# Recognition of CheW by a helical minibinder

The starting design was a 72-residue minibinder that laid one helix and an N-terminal loop against the strands of the purine-binding chemotaxis protein CheW from Halorussus.

Target sequence: MSAAESDAGADGESLTVLEFAFGSQRYCMRIERVVEIVRKGSVTPLPNTPPHVEGVMDLRGETTRLVDPTRLLDVDEDGAKEMVLVLESGDEGPVGWLVGDVHRVRRVTTDDLDETVGSGQIKGVFTDGDHVVWIDPDDALSSR

Starting binder sequence: QNLRGPGLYDEENEPAYEEASEYARKFQNEEITAEELKEAARKIYKKHGFPFQEQFYDIQIERVRVMKEKAR

Co-folded model of the target and the binder:
């Protein structure tokens, strides 16, 4: 019997996340949302777009809209954002998040999630070890 | 749909990235192991004159495993 290992109410959901960074602060999102990790190429600015939209990048013949999540999350910009997390496409076509650094994949549990600090796109902070801010990219794409 | 390679894509390394994508597809289809995928990719990147960045392969290998668990 696995009563001591019980998945009963005390254990939260288990999820696998990709950790990434802007400056010294760590963030994460569900790994299944990330289709590809690419280095930022040439960006073509677009007129009349929300402030968080940097423009578009060609990715092997496919136009990818680039989003700067620090503008969405209203955090201090710190350092260059040289990498792009290409997200699973929705109805609006491919979107990429500009990030500063990509770290690792980790399994986490919502038992370690402090939801009292969440707001909008920020679902909470995982507190097992270093503090890592969990972001839901669907909320970050709400402008579309 | 063909899965793109699990490495870090860059316009400069596109030939290596695309060649390695064949092995990524085999890994996704369970025709080769994660270790076999990384060894093939290491040789491909070396042949094209680019560093092999194992970290990004490890990330996407885990993504494939998660997606398979989700599909069950």
């Amino acid at each position: 019997m696995s009563a001591a290992e019980s998945d009963a109410g005390a254990d939260g959901e288990s999820l696998t996340v990709l950790e990434f960074a802007f400056g010294s602060q760590r963030y994460c999102m569900r790994i299944e949302r990330v289709v590809e990790i690419v280095r930022k190429g040439s960006v073509t600015p677009l007129p009349n777009t929300p402030p968080h939209v940097e423009g578009v990048m060609d990715l092997r013949g496919e136009t990818t809209r680039l989003v700067d999540p620090t503008r969405l999350l209203d955090v201090d910009e710190d350092g260059a954002k040289e990498m792009v997390l290409v997200l699973e496409s929705g109805d609006e076509g491919p979107v990429g998040w500009l990030v500063g650094d990509v770290h690792r994949v980790r399994r986490v549990t919502t038992d370690d999630l402090d939801e009292t600090v969440g707001s909008g796109q920020i679902k909470g902070v995982f507190t097992d070890g270093d503090h890592v801010v969990w972001i839901d990219p669907d909320d970050a794409l709400s402008s579309r | 749909q063909n899965l793109r390679g699990p490495g870090l894509y860059d316009e400069e390394n596109e030939p290596a990235y695309e060649e390695a994508s064949e092995y990524a597809r085999k890994f996704q289809n369970e025709e080769i192991t994660a270790e076999e995928l990384k060894e093939a990719a290491r040789k491909i990147y070396k042949k094209h004159g680019f560093p092999f960045q194992e970290q990004f392969y490890d990330i996407q290998i885990e993504r494939v495993r998660v997606m398979k668990e989700k599909a069950r």

Along the binder's third helix, F56, I59 and V66 covered a largely nonpolar surface that included CheW L18, I31, I37, M83, V102 and V105, while binder R63 hydrogen-bonded to the target backbone. In the binder's loop, Y9 paired its backbone with that of CheW I37 and R39, flanked by binder L8 and D10.

All structures were computed, and changes in binding were judged by how a prediction model scored the interface, not by experiment. Each variant was built on the baseline, the best design up to that point, and compared with it. Substitutions always refer to the binder.

## The face of helix 3

The first variant combined D10Q, I59S and K70Y. D10 had formed a salt bridge with CheW R39, I59 had rested on target L18, I37 and V105, and K70, near the end of helix 3, had grazed target E32. Predicted affinity fell sharply. The binder could not be placed reliably, plausibly because a small polar serine cannot cover three aliphatic side chains, although the lost charge pair may also have mattered.

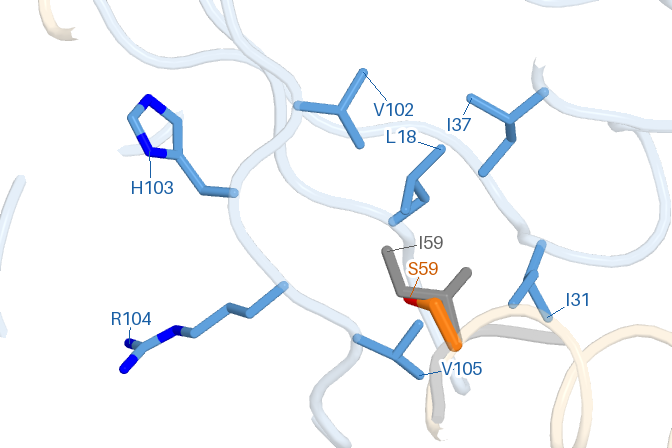
I59S beside CheW L18, I37 and V105, with the old side chain in gray, the new one in orange and target residues in blue. These views use one predicted model apiece and draw its polar contacts as dashes; the description keeps to bonds found in a majority of the models.

Next came L8V, I59E and K70R, which altered the same two helix positions along with the loop leucine that lay against CheW I37, V38 and R39. This was a far poorer predicted binder, with no dependable docking arrangement. Burying a carboxylate in a nonpolar patch is costly, making I59E a likely but unproven cause.

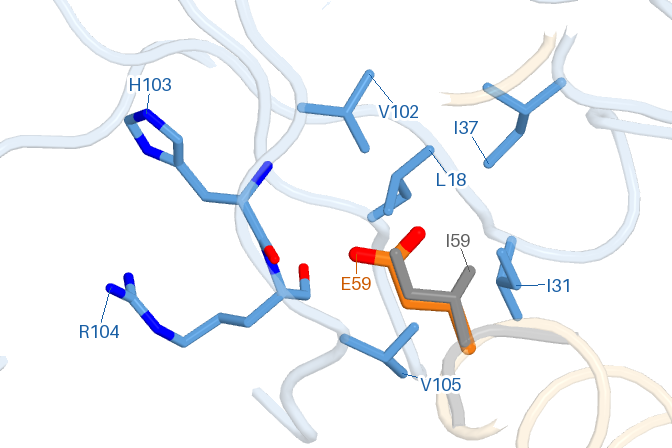
I59E near CheW L18, I37 and V105, with the variant superimposed on the earlier pose.

L8R, F56L and R63T were then applied together. Besides the loop leucine, they replaced the ring that met CheW I37, M83 and V102, and the arginine that lay on target I31 and V34 while bonding to the backbone of target E32 and V34. The modelled interaction became much weaker, and its geometry was uncertain. Threonine is probably too short to make the arginine's bonds, but all three sites may have suffered.

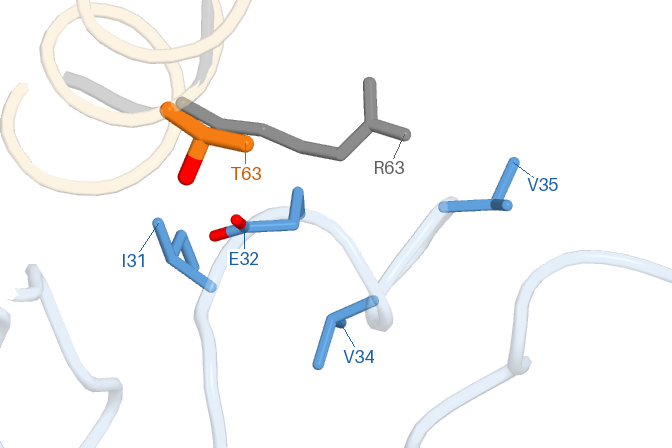
R63T overlaid on the earlier pose, near CheW I31, E32 and V34.

Another variant carried F56Y, Q60M and K68R, all in helix 3. F56 had occupied the patch around CheW M83, Q60 had hydrogen-bonded to the backbone of target V35, and K68 had no stable partner. The result was a predicted gain, and it became the baseline. Y56 kept the phenylalanine's contacts, M60 exchanged the hydrogen bond for contact with target I37, and R68 remained free. Fuller nonpolar coverage of that isoleucine is a reasonable explanation, though no substitution was tested alone.

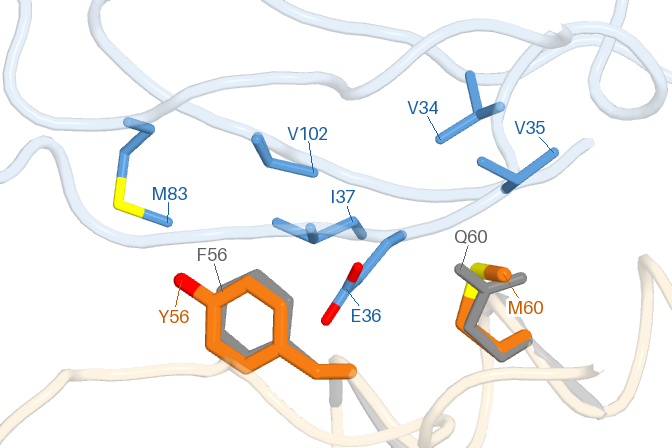
F56Y and Q60M with CheW V35, I37, M83 and V102.

## The strand at CheW V102 and H103

N2H, F52Y and Q55R changed two loop residues without lasting target contacts and a helix 3 glutamine that now only brushed CheW V102. Predicted affinity was essentially unchanged, so the baseline stood. R55 reached the backbone of target V102, but this hydrogen bond brought no evident net benefit.

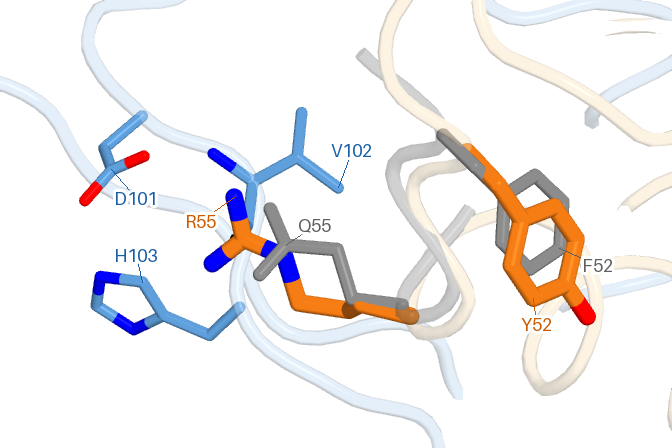
Q55R and F52Y with CheW D101, V102 and H103.

The same glutamine was replaced in the combination R4H, Q55I and M60W. Loop residue R4 had touched CheW E36, close to the like charge of target R60, and binder M60 had covered target I37. A large predicted loss followed. H4 met target V35 and E36 and hydrogen-bonded to target R60, but I55 made only glancing contacts and W60 had no steady partner. Binder D10, Y17 and Y56 also lost packing, suggesting that the bulky tryptophan may have unsettled the wider fit.

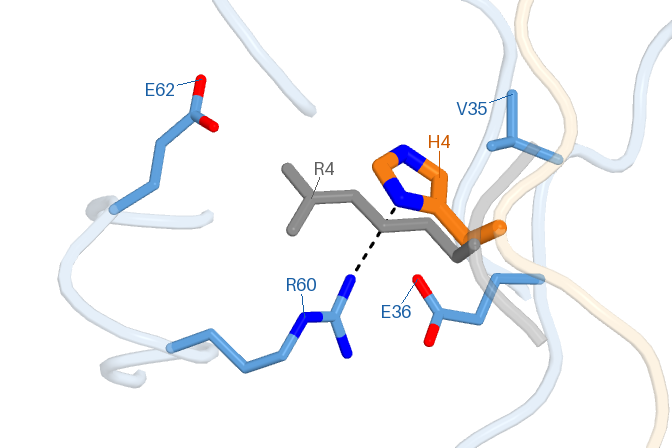
R4H with CheW V35, E36 and R60.

Q55R then appeared with N13Q in the loop and A24G in helix 1. Of the original residues, only Q55 had touched CheW, lightly at V102. This variant was superior by the score, and all three substitutions were carried forward. R55 again bonded to the backbone of target V102, Q13 and G24 made no stable contacts, and binder Y17 lost its packing against target E36. Since the same hydrogen bond had earlier accompanied no gain, the contacts do not explain this result.

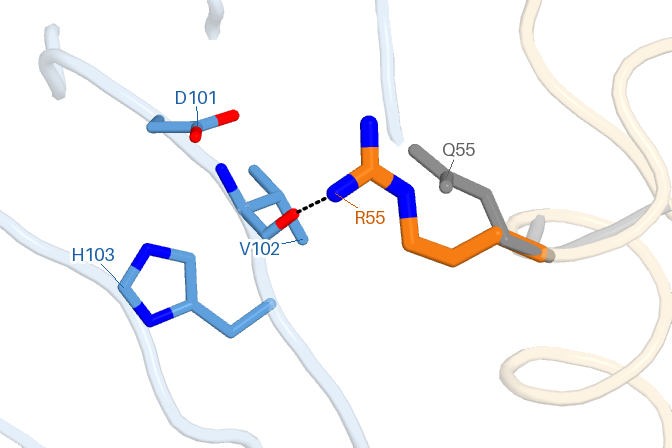
Q55R beside CheW D101, V102 and H103.

R55L, Y56F and I59M removed that backbone-binding arginine, restored phenylalanine over CheW M83, and replaced the isoleucine on target L18, I37 and V105. The modelled interaction got weaker. L55 only skimmed the strand, while F56 kept the ring's contacts. M59 retained target L18 and V105 but left I37 for target V102, H103 and R104. Its wider reach may have been a poor exchange for the fit of a branched side chain.

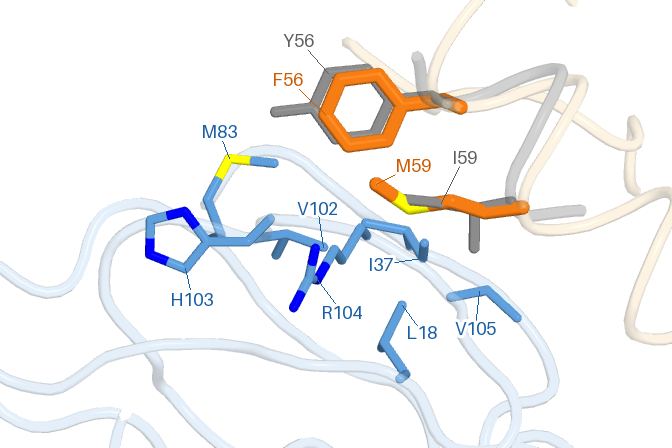
I59M and Y56F among CheW L18, I37, M83 and V102 through V105.

## The N-terminal loop and the flanks of the helix

L8M, D10W and K70N affected both ends of the binder. In the baseline, L8 touched CheW I37, V38, R39 and M83, while D10 and K70 formed salt bridges with target R39 and E32, respectively. Predicted affinity dropped steeply. M8 retained only target M83, W10 lay against target R39, and N70 hydrogen-bonded to target E32. Losing both salt bridges and the leucine's hold on the strand probably combined to loosen the complex.

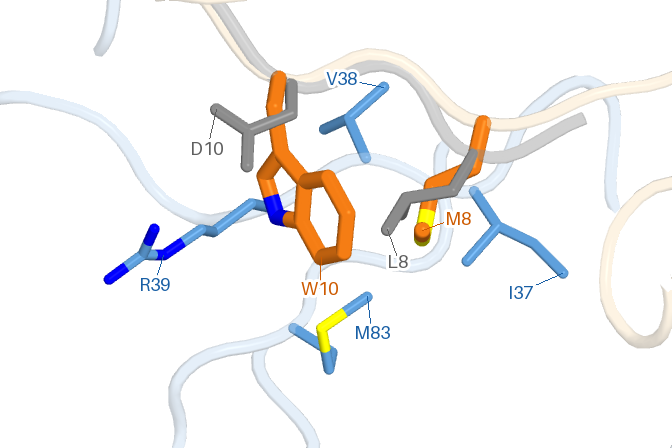
L8M and D10W with CheW I37, V38, R39 and M83.

In helix 3, R55H, E62D and V66T replaced residues that had respectively bonded to the backbone of CheW V102, leaned on target V105, and covered target T16 and I31. The variant was a poorer predicted binder. H55 bonded to the backbone of target V102 and H103, D62 still met target V105, and binder E69 gained a salt bridge with target R107. T66, however, kept only target I31, so a hydroxyl at this nonpolar position may have outweighed the added polar bonds.

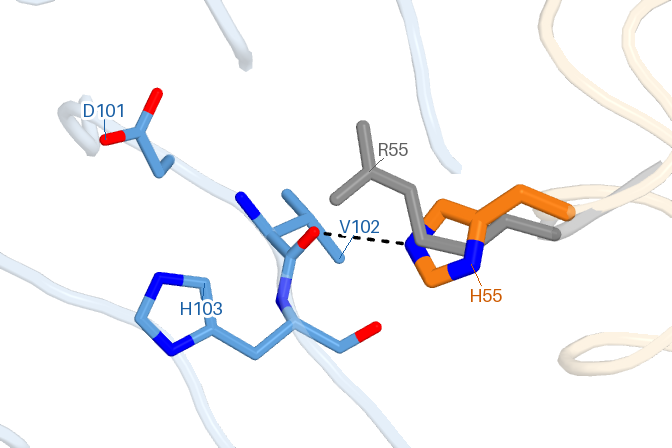
R55H next to CheW D101, V102 and H103.

L8V, R55P and Y56W changed the two residues that shared CheW I37 and M83, along with the arginine at target V102. By the score, the result was markedly inferior. W56 kept the tyrosine's partners, but V8 no longer reached target R39 or M83, P55 had no lasting contact, and binder I59 lost target I37. A shorter loop side chain, a larger ring and proline's backbone constraint could each have disturbed the central packing.

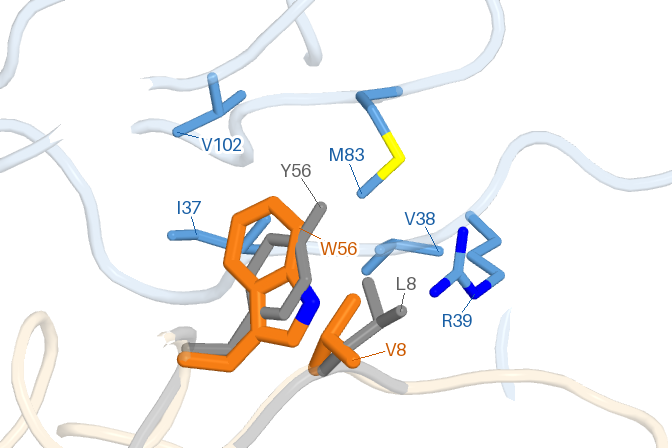
L8V and Y56W with CheW I37, V38, R39, M83 and V102.

R4Y, D10Q and E69A removed three charges. R4 had lain on CheW V35 and E36, D10 had paired with target R39, and E69 had just reached target R107. The modelled interaction held about level, and the variant was not adopted. Y4 and A69 had no steady partners, but Q10 hydrogen-bonded to target R39. Binder L8 lost that arginine, while binder E14 and R63 gained contacts with target R60 and V35. The salt bridge thus seemed replaceable by a neutral hydrogen bond in this setting.

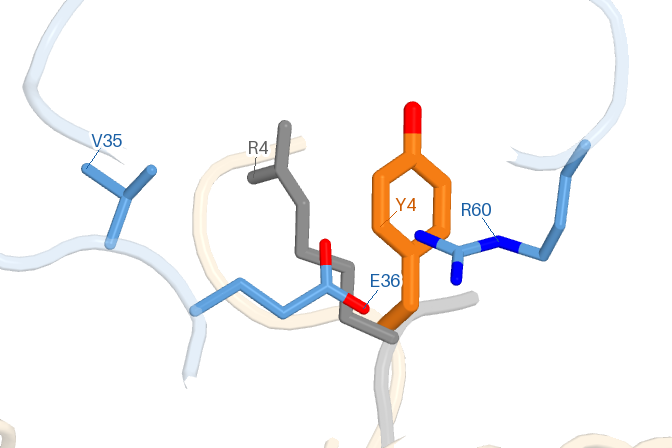
R4Y near CheW V35, E36 and R60.

R4L, E62K and E69Q revisited two of those peripheral positions and reversed the charge of the glutamate on CheW V105. This brought a severe predicted loss, leaving no trustworthy placement. Because positions 4 and 69 had just tolerated other replacements, E62K is the likeliest cause, though the glutamate had no salt bridge with the target to lose.

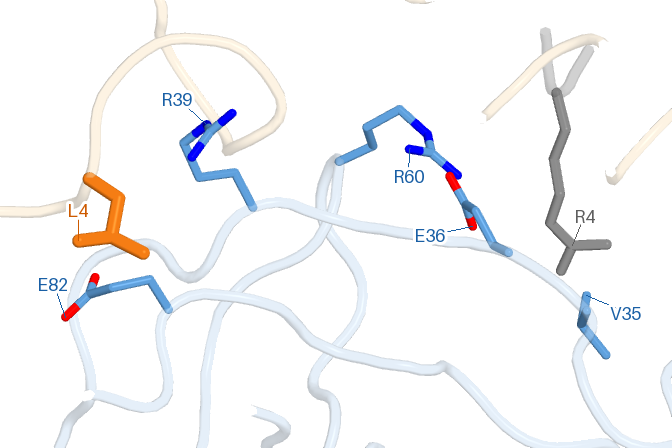
R4L mapped onto the earlier pose, near CheW V35, E36 and R60.

L8Y, Q53D and I59M altered two aliphatic residues that met CheW I37 and a loop glutamine in faint contact with target R39. Predicted binding was much weaker. Y8 hydrogen-bonded to target R39 and touched target M83, D53 had no stable partner, and M59 again shifted toward target V102 and R104. Binder R55 lost its backbone bond, while binder Y17 gained contact with target R60. Neither Y8 nor M59 covered target I37, which probably contributed.

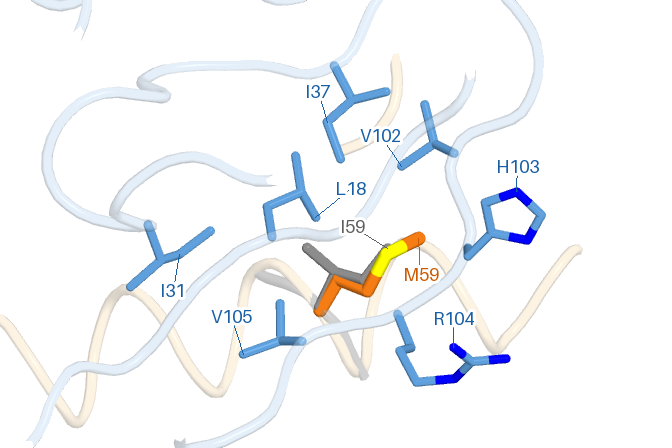
I59M with CheW L18, I37, V102, R104 and V105.

## The surface from CheW V105 to E32

E62Q, R63Q and E69P replaced the glutamate on CheW V105, the arginine bonded to the backbone of target E32 and V34, and the glutamate near target R107. The variant was a far poorer predicted binder and had no well-defined position. Loss of R63 had accompanied such a result before, but proline could also have disrupted the end of the helix.

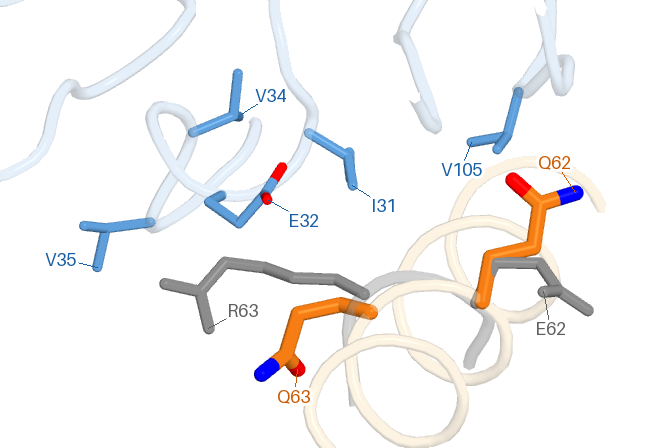
R63Q and E62Q superimposed on the earlier pose, with CheW I31, E32, V34 and V105.

In E18R, Y56F and E62R, two glutamates became arginines and the ring over CheW M83 lost its hydroxyl. E18, in helix 1, had no persistent contact in the baseline, whereas E62 touched target V105. Predicted affinity fell heavily, and no reliable complex emerged. Phenylalanine had preserved the ring's contacts before, so the charge reversals are more suspect, perhaps through effects on the binder's own electrostatics.

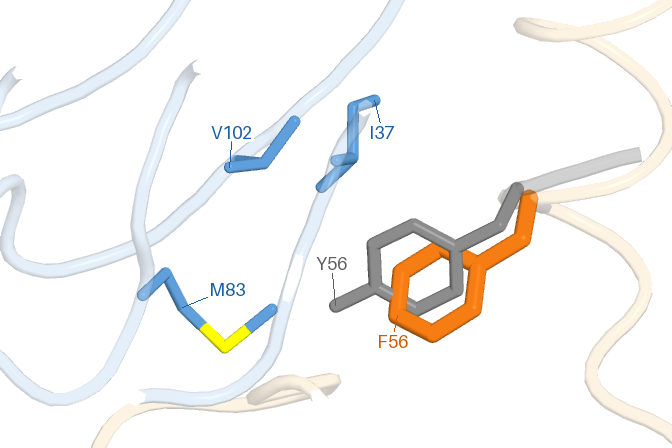
Y56F overlaid on the earlier pose, beside CheW I37, M83 and V102.

R55Q, E62T and R65E changed the residues at CheW V102 and V105, plus a helix 3 arginine with no regular partner. The variant was comparable by the score, and the baseline was retained. Q55 only brushed target V102, T62 kept contact with target V105, and E65 stayed free. Neither R55 nor an acid at position 62 appeared essential, although E65 may have compensated for the lost negative charge.

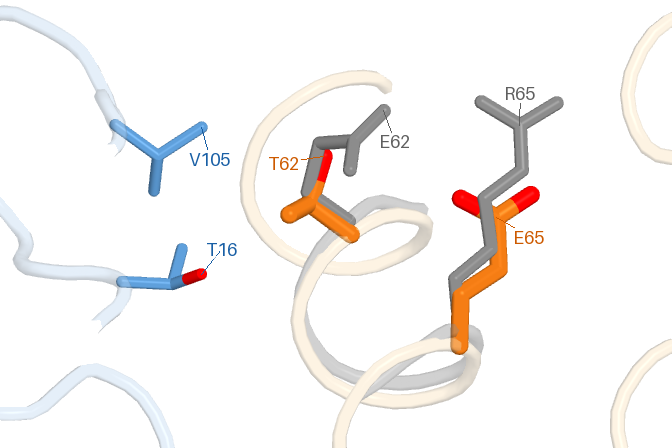
E62T and R65E with CheW T16 and V105.

## The interface as a whole

The best design came from the seventh variant and carried N13Q, A24G, Q55R, F56Y, Q60M and K68R. It was a better predicted binder than the start, with a confidently modelled interface.

Final binder sequence: QNLRGPGLYDEEQEPAYEEASEYGRKFQNEEITAEELKEAARKIYKKHGFPFQERYYDIMIERVRVMREKAR

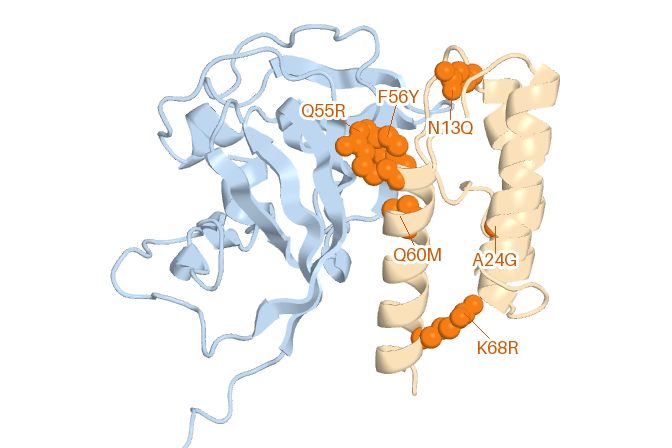
The final complex, with CheW in pale blue, the binder in pale orange and side chains that differ from the start as orange spheres.

The predictions favor a binder that surrounds CheW I37 with well-fitted, largely nonpolar side chains: leucine at 8, tyrosine or possibly phenylalanine at 56, isoleucine at 59 and methionine at 60. Around this core, they favor keeping the backbone pairing of binder Y9, an arginine at 63 to reach the target backbone, valine at 66, and an acid or hydrogen-bonding partner at 10 for CheW R39. Binder positions 4, 55 and 69 appeared more permissive, and position 62 accommodated glutamate or threonine.

Because substitutions came in groups, the cautions remain inferences. The predictions disfavor polar residues or methionine at 59, replacement of L8, shorter side chains at 63, tryptophan at 56 or 60, positive charge at 62, and proline in helix 3. Added polar bonds at the rim did not rescue designs that gave up nonpolar contacts.